Client: How does a small binder grip a site where aromatic rings sit among charged side chains and polar loops? It has to cover the rings without leaving polar groups buried and unpaired. The target is a response regulatory domain-containing protein.

Target sequence: MKKYFIIEDNQFHSEWIIKELVNHHIENIVQLTSISQINQLIQLGTIDNHDVFFIDIDLKQSLTGIDVAEQIRKKNAHSNIVFFTAYTNFAVEIINRKILPIGYIRKDRNLSEQIRQVLE

Starting minibinder, 74 residues: PPVNIKSIDEFLALLKKRGIELDPKADEDEIRIKYGDILSELLKKGIISEESKEFLKDDSKIEEFIKKVKEQAQ

This is the structural model for those sequences.
Amino acid sequence: MKKYFIIEDNQFHSEWIIKELVNHHIENIVQLTSISQINQLIQLGTIDNHDVFFIDIDLKQSLTGIDVAEQIRKKNAHSNIVFFTAYTNFAVEIINRKILPIGYIRKDRNLSEQIRQVLE
Amino acid sequence: PPVNIKSIDEFLALLKKRGIELDPKADEDEIRIKYGDILSELLKKGIISEESKEFLKDDSKIEEFIKKVKEQAQ
């Protein structure tokens, strides 16, 4: 069964992203808000090729969202990665680290439409 | 000691007192993101109470906040 992971340490942003996903009829959502939860998934969890990861680039932790995505890629090269950002562009770093995301979404405008486009 | 916010008007007054400005012309989604950023910071610093968190995370309170921010352009 396909899982949708939300990796976002701001609980208000995370809850908003979840509401948008639910509005698009997404089920089986797993919220990860701490580095401990993220590390547990990476070390012990199973990541399926069909799983989708929504990752905030600016995690207020010792790891960035790009670091997390890189660790996910080391475990599963095919899962679907979507980045969220409200800040400046990290596209060059994402390309150079070979993350190969399926989406790069701004949280601060047209969030619902951008989510719809990525899910198509 | 943490402030116990009981209305959006109180919250806006707190933000003004702390020099936190919001752009009335900003996109609604931008204001919503800033609302989450502000709440996260105020909770981390112990400025607002846990009861304030539960009050302010209600969708109706978020919508009221956005409306009042945009009304400041009037």
């Amino acid at each position: 069964m396909k899982k949708y992971f939300i990796i976002e340490d701001n609980q208000f942003h995370s809850e908003w992203i979840i509401k948008e996903l639910v509005n698009h009829h997404i089920e089986n959502i797993v919220q990860l808000t701490s580095i401990s939860q993220i590390n547990q998934l990476i070390q012990l969890g199973t990541i399926d090729n069909h799983d989708v990861f929504f990752i905030d680039i600016d995690l207020k932790q010792s790891l960035t969202g790009i670091d997390v995505a890189e660790q996910i890629r080391k475990k599963n090269a095919h899962s679907n990665i979507v980045f969220f950002t409200a800040y400046t562009n990290f596209a060059v770093e994402i390309i150079n680290r070979k993350i190969l995301p399926i989406g790069y979404i701004r949280k601060d405008r047209n969030l619902s439409e951008q989510i719809r486009q990525v899910l198509e | 000691p943490p402030v116990n916010i009981k209305s959006i008007d109180e919250f806006l007054a707190l933000l003004k007192k702390r020099g936190i400005e919001l752009d009335p012309k900003a996109d609604e989604d931008e204001i919503r993101i800033k609302y989450g950023d502000i709440l996260s910071e105020l909770l981390k610093k112990g400025i607002i109470s846990e009861e304030s968190k539960e009050f302010l995370k209600d969708d109706s309170k978020i919508e009221e906040f956005i409306k009042k921010v945009k009304e400041q352009a009037q």

Consultant: The binder lays helix 2 across the target's F12, H13 and W16 and against its loop from K107 to N110. Helix 3 reaches target F12 and E15, and helix 4 reaches target K19. Every structure and outcome here, however plausible, is computed rather than measured.

Client: The first step is I33->M, in the binder's helix 2. The isoleucine rests against target H13, W16, K107 and D108. True or false: this variant is predicted to outperform the starting design.

Consultant: True, and it becomes the current lead. Methionine keeps the backbone hydrogen bond from this position to target H13 and trades packing on that histidine for contact with A86, retaining the other neighbours. Its longer, unbranched chain probably reaches further into the site.

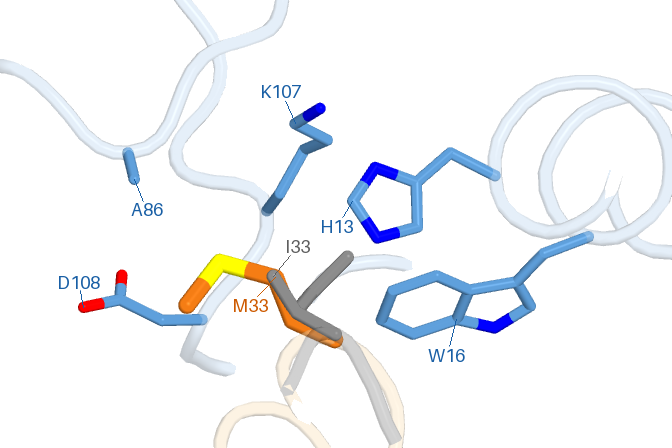
I33->M with target H13, W16, A86, K107 and D108, showing the old side chain in gray, the new in orange and target residues in blue. Only one of the repeated predictions is pictured each time, with dashes for its possible hydrogen bonds; the text counts only contacts that most of the models share.

Client: F55->V changes a helix 3 residue with no lasting target contact. What is the consequence for binding?

Consultant: Predicted binding is about the same, so F55 stays. Valine makes no lasting contact either. The salt bridge from binder K57 to target E15 disappears, which suggests that this pair is not decisive by itself.

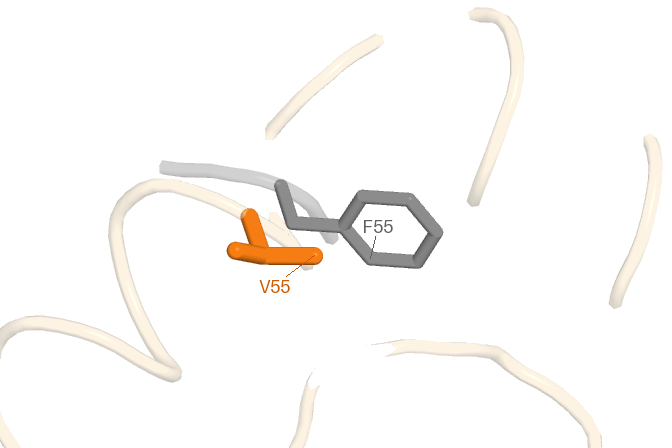
F55->V, with no target residue near enough to draw.

Client: Binder D29, in helix 2, lies against target W16, D108 and R109 and hydrogen-bonds to the backbone of N110 and L111. True or false: D29->W boosts affinity.

Consultant: False; predicted affinity goes down. Tryptophan touches target D108, R109 and N110, but those hydrogen bonds go, as does the backbone bond between binder E30 and target D108. A bulky ring apparently cannot replace a small carboxylate suited to accepting bonds from backbone NH groups.

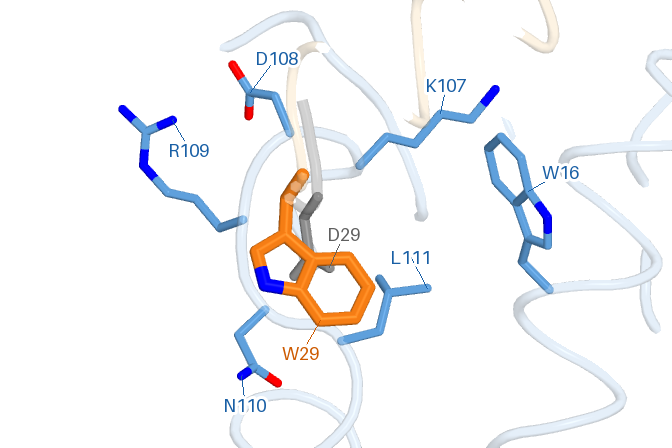
D29->W with target W16 and K107 through L111.

Client: Binder D27 sits in a loop, against target R109. Briefly, D27->N and binding?

Consultant: The mutation is predicted to impair it. Asparagine gains a hydrogen bond to the backbone of target D108 but loses the R109 contact. Since the size hardly changes, removing a negative charge near that arginine may be the cost.

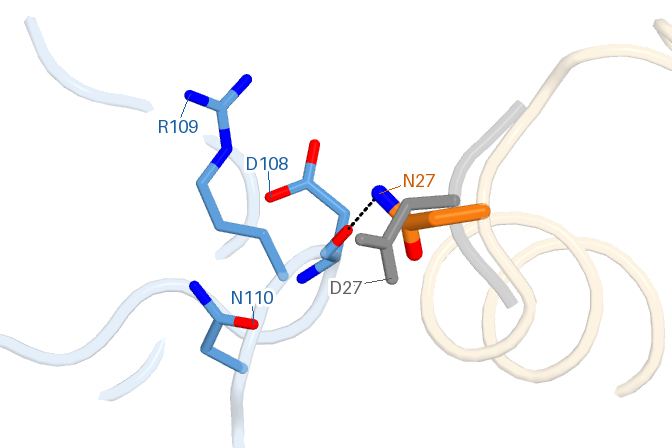
D27->N with target D108, R109 and N110.

Client: Binder M33 nestles among target W16, A86, K107 and D108. What would you anticipate from M33->Q?

Consultant: A large decline in predicted binding, with no reliable placement on the target. Glutamine has similar reach, but its amide probably pays for shedding water in a spot that suits a nonpolar tip.

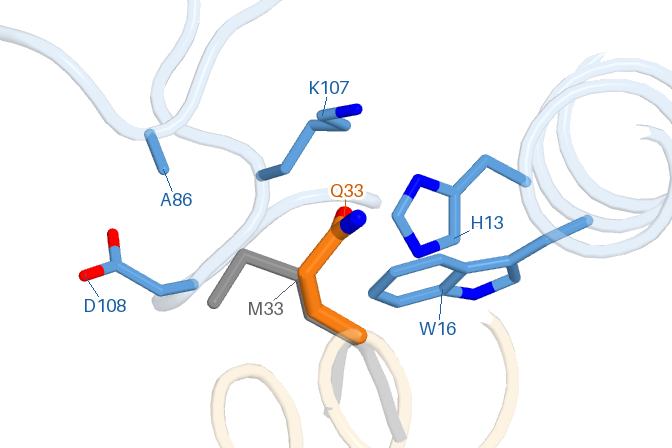
M33->Q laid onto the earlier design's pose, with target H13, W16, A86, K107 and D108.

Client: D29->H comes with R32->M, both in helix 2. The aspartate bonds to the target backbone, and the arginine lies on target W16. True or false: the pair outperforms the current lead.

Consultant: False, it is predicted to underperform badly, and no trustworthy complex emerges. Losing the carboxylate could matter, as could losing a cation beside an aromatic ring, but this step cannot separate them.

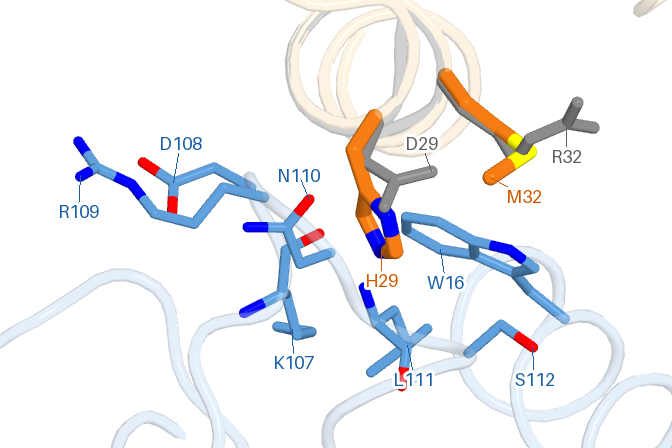
D29->H and R32->M laid onto the earlier design's pose, with target W16 and K107 through S112.

Client: D29->E lengthens that same aspartate, while S40->D changes a helix 2 serine that only grazes target N10 and F12. Sum up the effect.

Consultant: Greatly reduced binding is predicted, with no settled arrangement. An extra methylene may push the carboxylate past its backbone partners, or the new acid may sit poorly beside target F12. Either could be responsible.

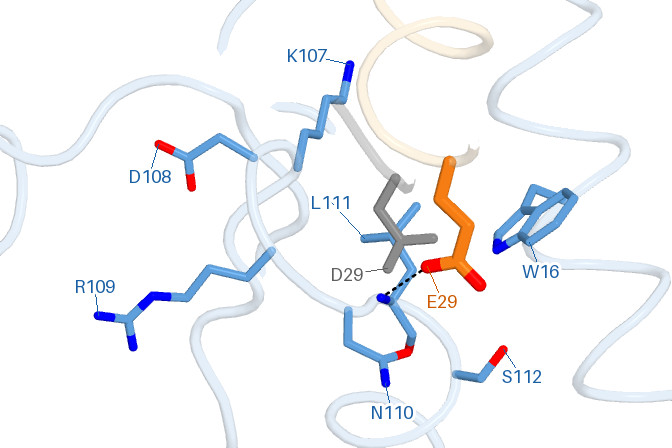
D29->E with target W16 and K107 through S112.

Client: In helix 2, binder R32 covers target W16 and binder L43 meets target F12. True or false: R32->I with L43->F raises affinity.

Consultant: False; expected affinity falls sharply, and the binder's position becomes uncertain. Isoleucine lacks arginine's reach and charge, while phenylalanine may crowd the target's ring. Neither mutation can be blamed alone.

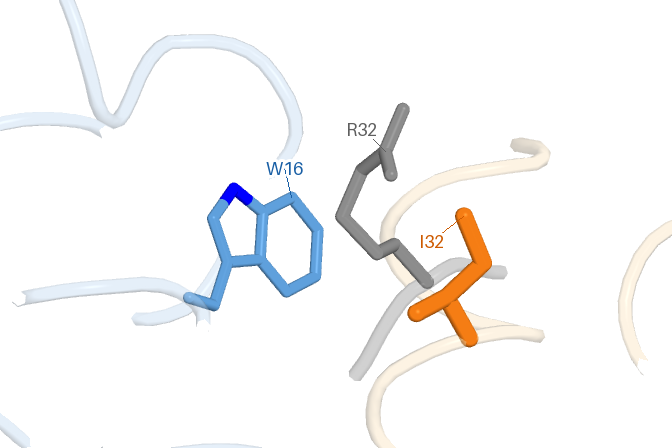
R32->I with target W16.

Client: Binder E28, in helix 2, has no persistent target contact. In brief, what does E28->K do to binding?

Consultant: It improves predicted binding, and joins M33 in the current lead. Lysine has no persistent contact either, and the only new feature is binder R32 lying near the like-charged target K19. The contacts don't explain the gain.

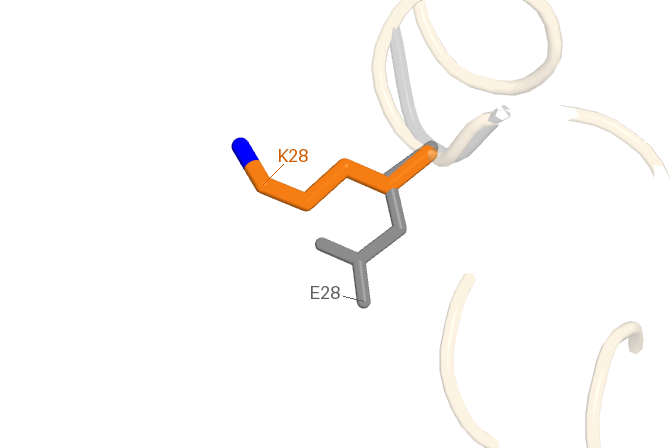
E28->K, with no target residue near enough to draw.

Client: Binder D37, in helix 2, hydrogen-bonds to target H13, and binder K53, in helix 3, leans on target F12. What do you expect from D37->L with K53->Q?

Consultant: A steep decline in modelled binding, leaving no dependable complex. Leucine's side chain cannot make that hydrogen bond, and glutamine offers the ring less hydrocarbon, so both might contribute.

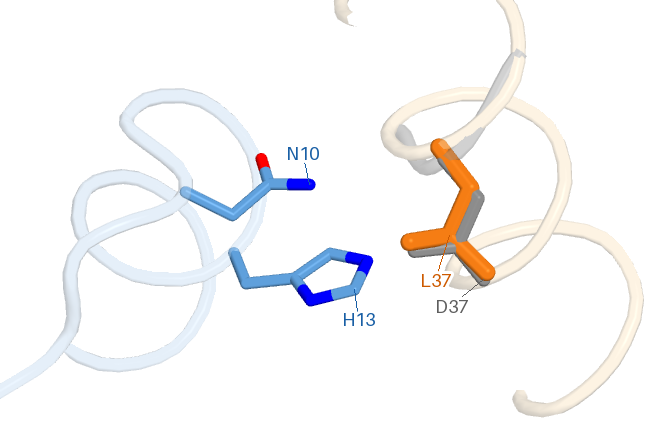
D37->L laid onto the earlier design's pose, with target N10 and H13.

Client: D29->L replaces the aspartate bonded to target N110 and L111, and L39->V shortens a helix 2 residue touching target F12. True or false: this beats the current lead.

Consultant: False, it is predicted to fall far behind, with no clear docking position. Leucine is close to aspartate in size but cannot accept its hydrogen bonds, and valine may fall short of the ring. Their shares are unknown.

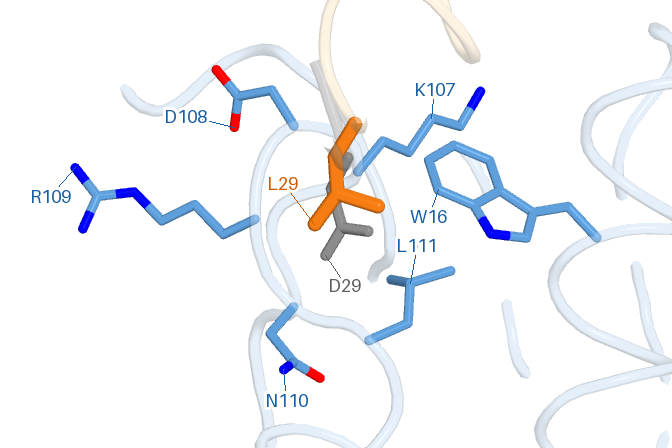
D29->L with target W16 and K107 through L111.

Client: Binder R32 lies on target W16, near the positive target K19. How would you summarise R32->W?

Consultant: Much weaker predicted binding, without a credible bound structure. Any relief from charge repulsion seems outweighed. A slender, flexible cation probably fits against target W16 better than a second rigid ring does.

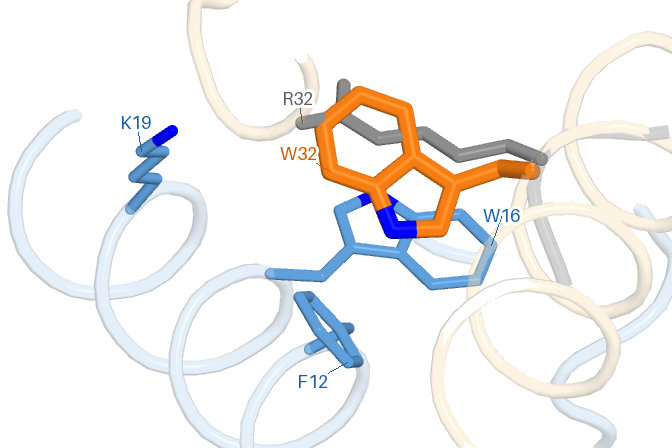
R32->W laid onto the earlier design's pose, with target F12, W16 and K19.

Client: D29->Y comes with K57->W. The aspartate bonds to the target backbone, while the helix 3 lysine touches target F12 and forms a salt bridge with E15. True or false: affinity rises.

Consultant: False; computed affinity drops. Tyrosine touches target R109 and N110 and hydrogen-bonds to N110, but the bond to L111 is gone. Tryptophan stays on target F12 and replaces the salt bridge with a hydrogen bond. Binder E30 also loses its backbone bond to target D108, and binder D59 its packing on target K19, so the larger rings may shift the fit.

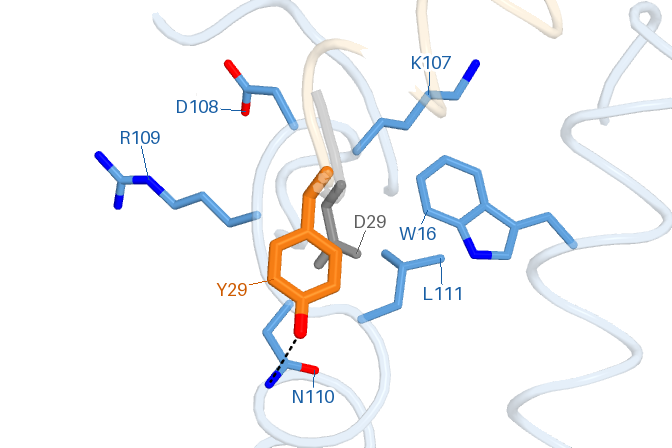
D29->Y with target W16 and K107 through L111.

Client: M33->S changes the methionine lying among target W16, A86, K107 and D108. Briefly, its effect on binding?

Consultant: It is predicted to impair it severely, and the binder finds no definite seat. Serine is small and polar, so it probably leaves empty the space that methionine fills.

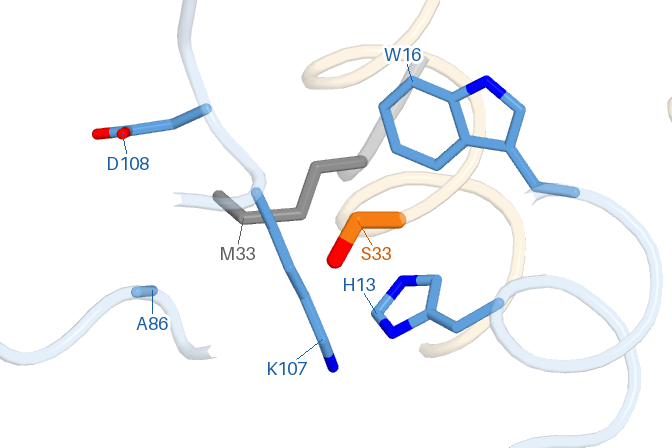
M33->S laid onto the earlier design's pose, with target H13, W16, A86, K107 and D108.

Client: What would you anticipate from D37->L alone, at the aspartate bonded to target H13?

Consultant: A large predicted decline, with no convincing complex. This mutation is therefore damaging even without K53->Q. The histidine likely needs a polar partner when the binder covers it.

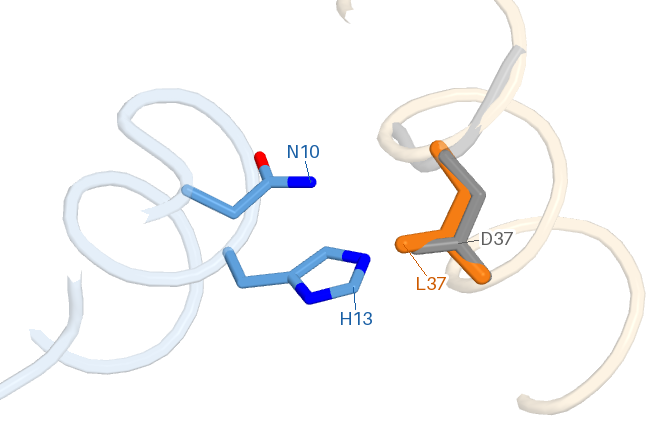
D37->L alone, laid onto the earlier design's pose, with target N10 and H13.

Client: M33->Q, beside target W16 and A86, now comes with K57->N, at the lysine meeting target F12 and E15. True or false: together they outperform the current lead.

Consultant: False, they are predicted to do far worse, and the binding geometry is unresolved. Glutamine alone already has that effect, so we learn little about the asparagine except that it provides no rescue.

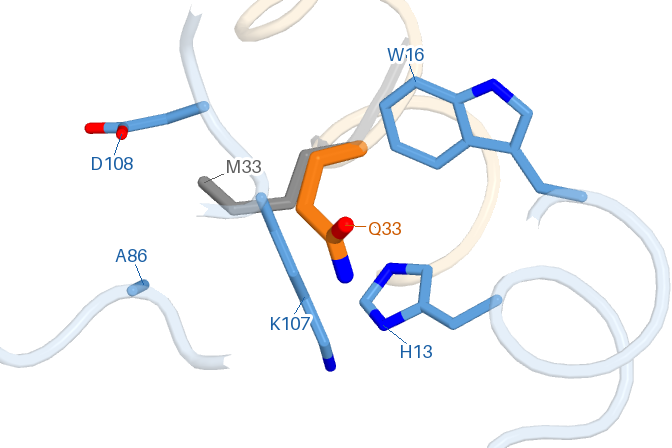
M33->Q laid onto the earlier design's pose, with target H13, W16, A86, K107 and D108.

Client: In the current lead, binder D27 touches target R109 and binder S40 rests on target F12. What is the consequence of D27->E with S40->Y?

Consultant: Enhanced binding is predicted, and both mutations enter the current lead. Tyrosine lies against target N10 as well as F12, while glutamate keeps the negative charge but holds no steady contact. Broader coverage by the ring is a plausible cause, though neither mutation is tested alone.

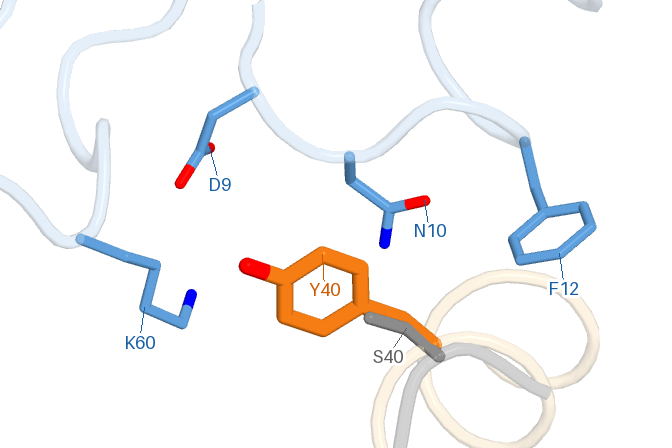
S40->Y with target D9, N10, F12 and K60.

Client: D29->Q and M33->L alter the aspartate bonded to the target backbone and the methionine reaching target A86. True or false: they boost affinity.

Consultant: False; predicted affinity goes far down. Glutamine touches target R109 and N110 without the backbone hydrogen bonds, and binder E30 loses its bond to target D108. Leucine makes the same contacts as the original isoleucine, missing target A86. Both losses may count.

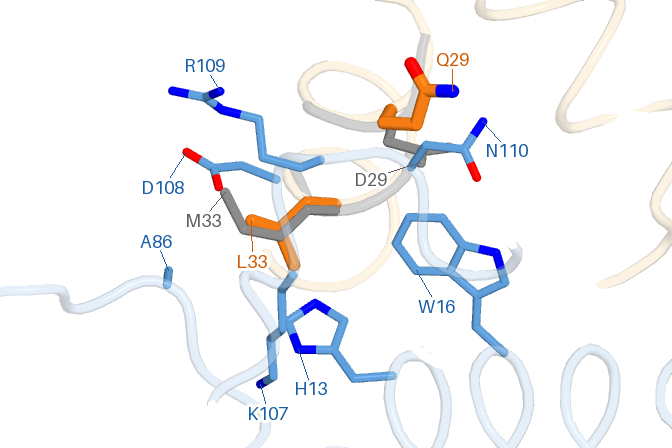
M33->L and D29->Q with target H13, W16, A86 and K107 through N110.

Client: Binder K53 leans on target F12 from helix 3. Briefly, K53->M and binding?

Consultant: It greatly impairs predicted binding. Methionine still touches target F12, but binder Y40 and L43 both lose that ring, and the tyrosine picks up target D9. The lysine may help keep this cluster arranged, so a more hydrophobic residue need not mean better packing.

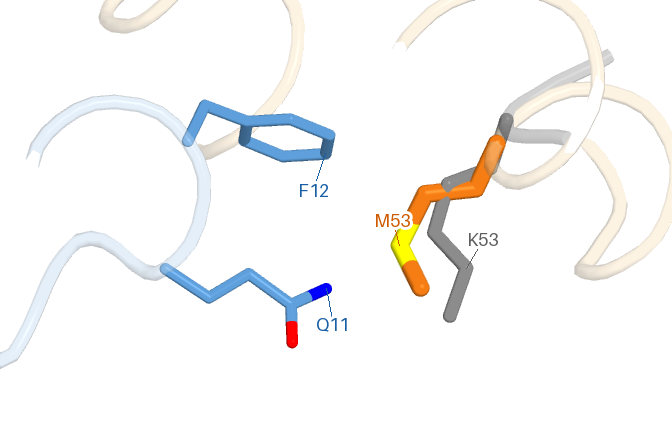
K53->M with target Q11 and F12.

Client: Which design comes out best overall?

Consultant: The one carrying I33->M, E28->K, D27->E and S40->Y. It is predicted to bind far better than the start, and its interface is modelled with confidence.

Final sequence: PPVNIKSIDEFLALLKKRGIELDPKAEKDEIRMKYGDILYELLKKGIISEESKEFLKDDSKIEEFIKKVKEQAQ

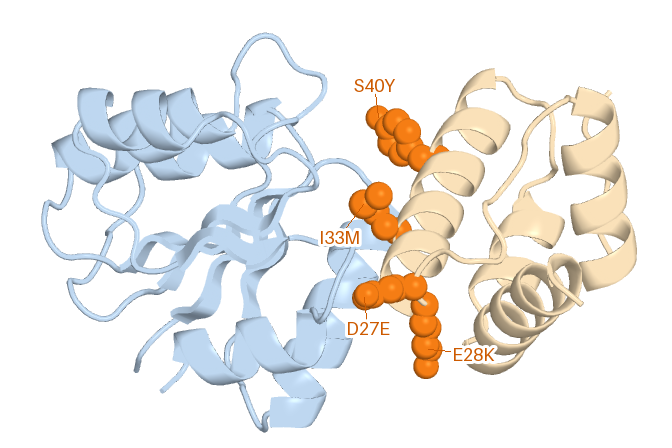
The whole final complex, with the target pale blue, the binder pale orange and the side chains that differ from the start as orange spheres.

Client: So what does this target want from a binder?

Consultant: The predictions favor a helix that combines short polar anchors with fitted nonpolar packing. Binder D29 bonds to the target backbone at N110 and L111, next to the backbone bond from binder E30 to target D108. Every replacement of D29 fares worse, although only tryptophan is tried alone. Binder D37 supplies a polar partner for target H13, binder M33 a long, flexible nonpolar chain reaching target A86, and binder R32 a slender cation on target W16.

Around target F12, they favor binder L39, Y40 and L43 together with the long chains of K53 and K57. Salt bridges from binder K57 to target E15 and from binder D59 to target K19 complete the interface. Away from direct contact, lysine is preferred to glutamate at binder position 28, and an acid seems worth keeping at 27.

On the binder, the predictions argue against bulky or neutral residues at 29, polar ones at 33, tryptophan at 32, leucine at 37 and methionine at 53. Aromatic as this site is, they do not favor swapping its charged partners for hydrophobic ones.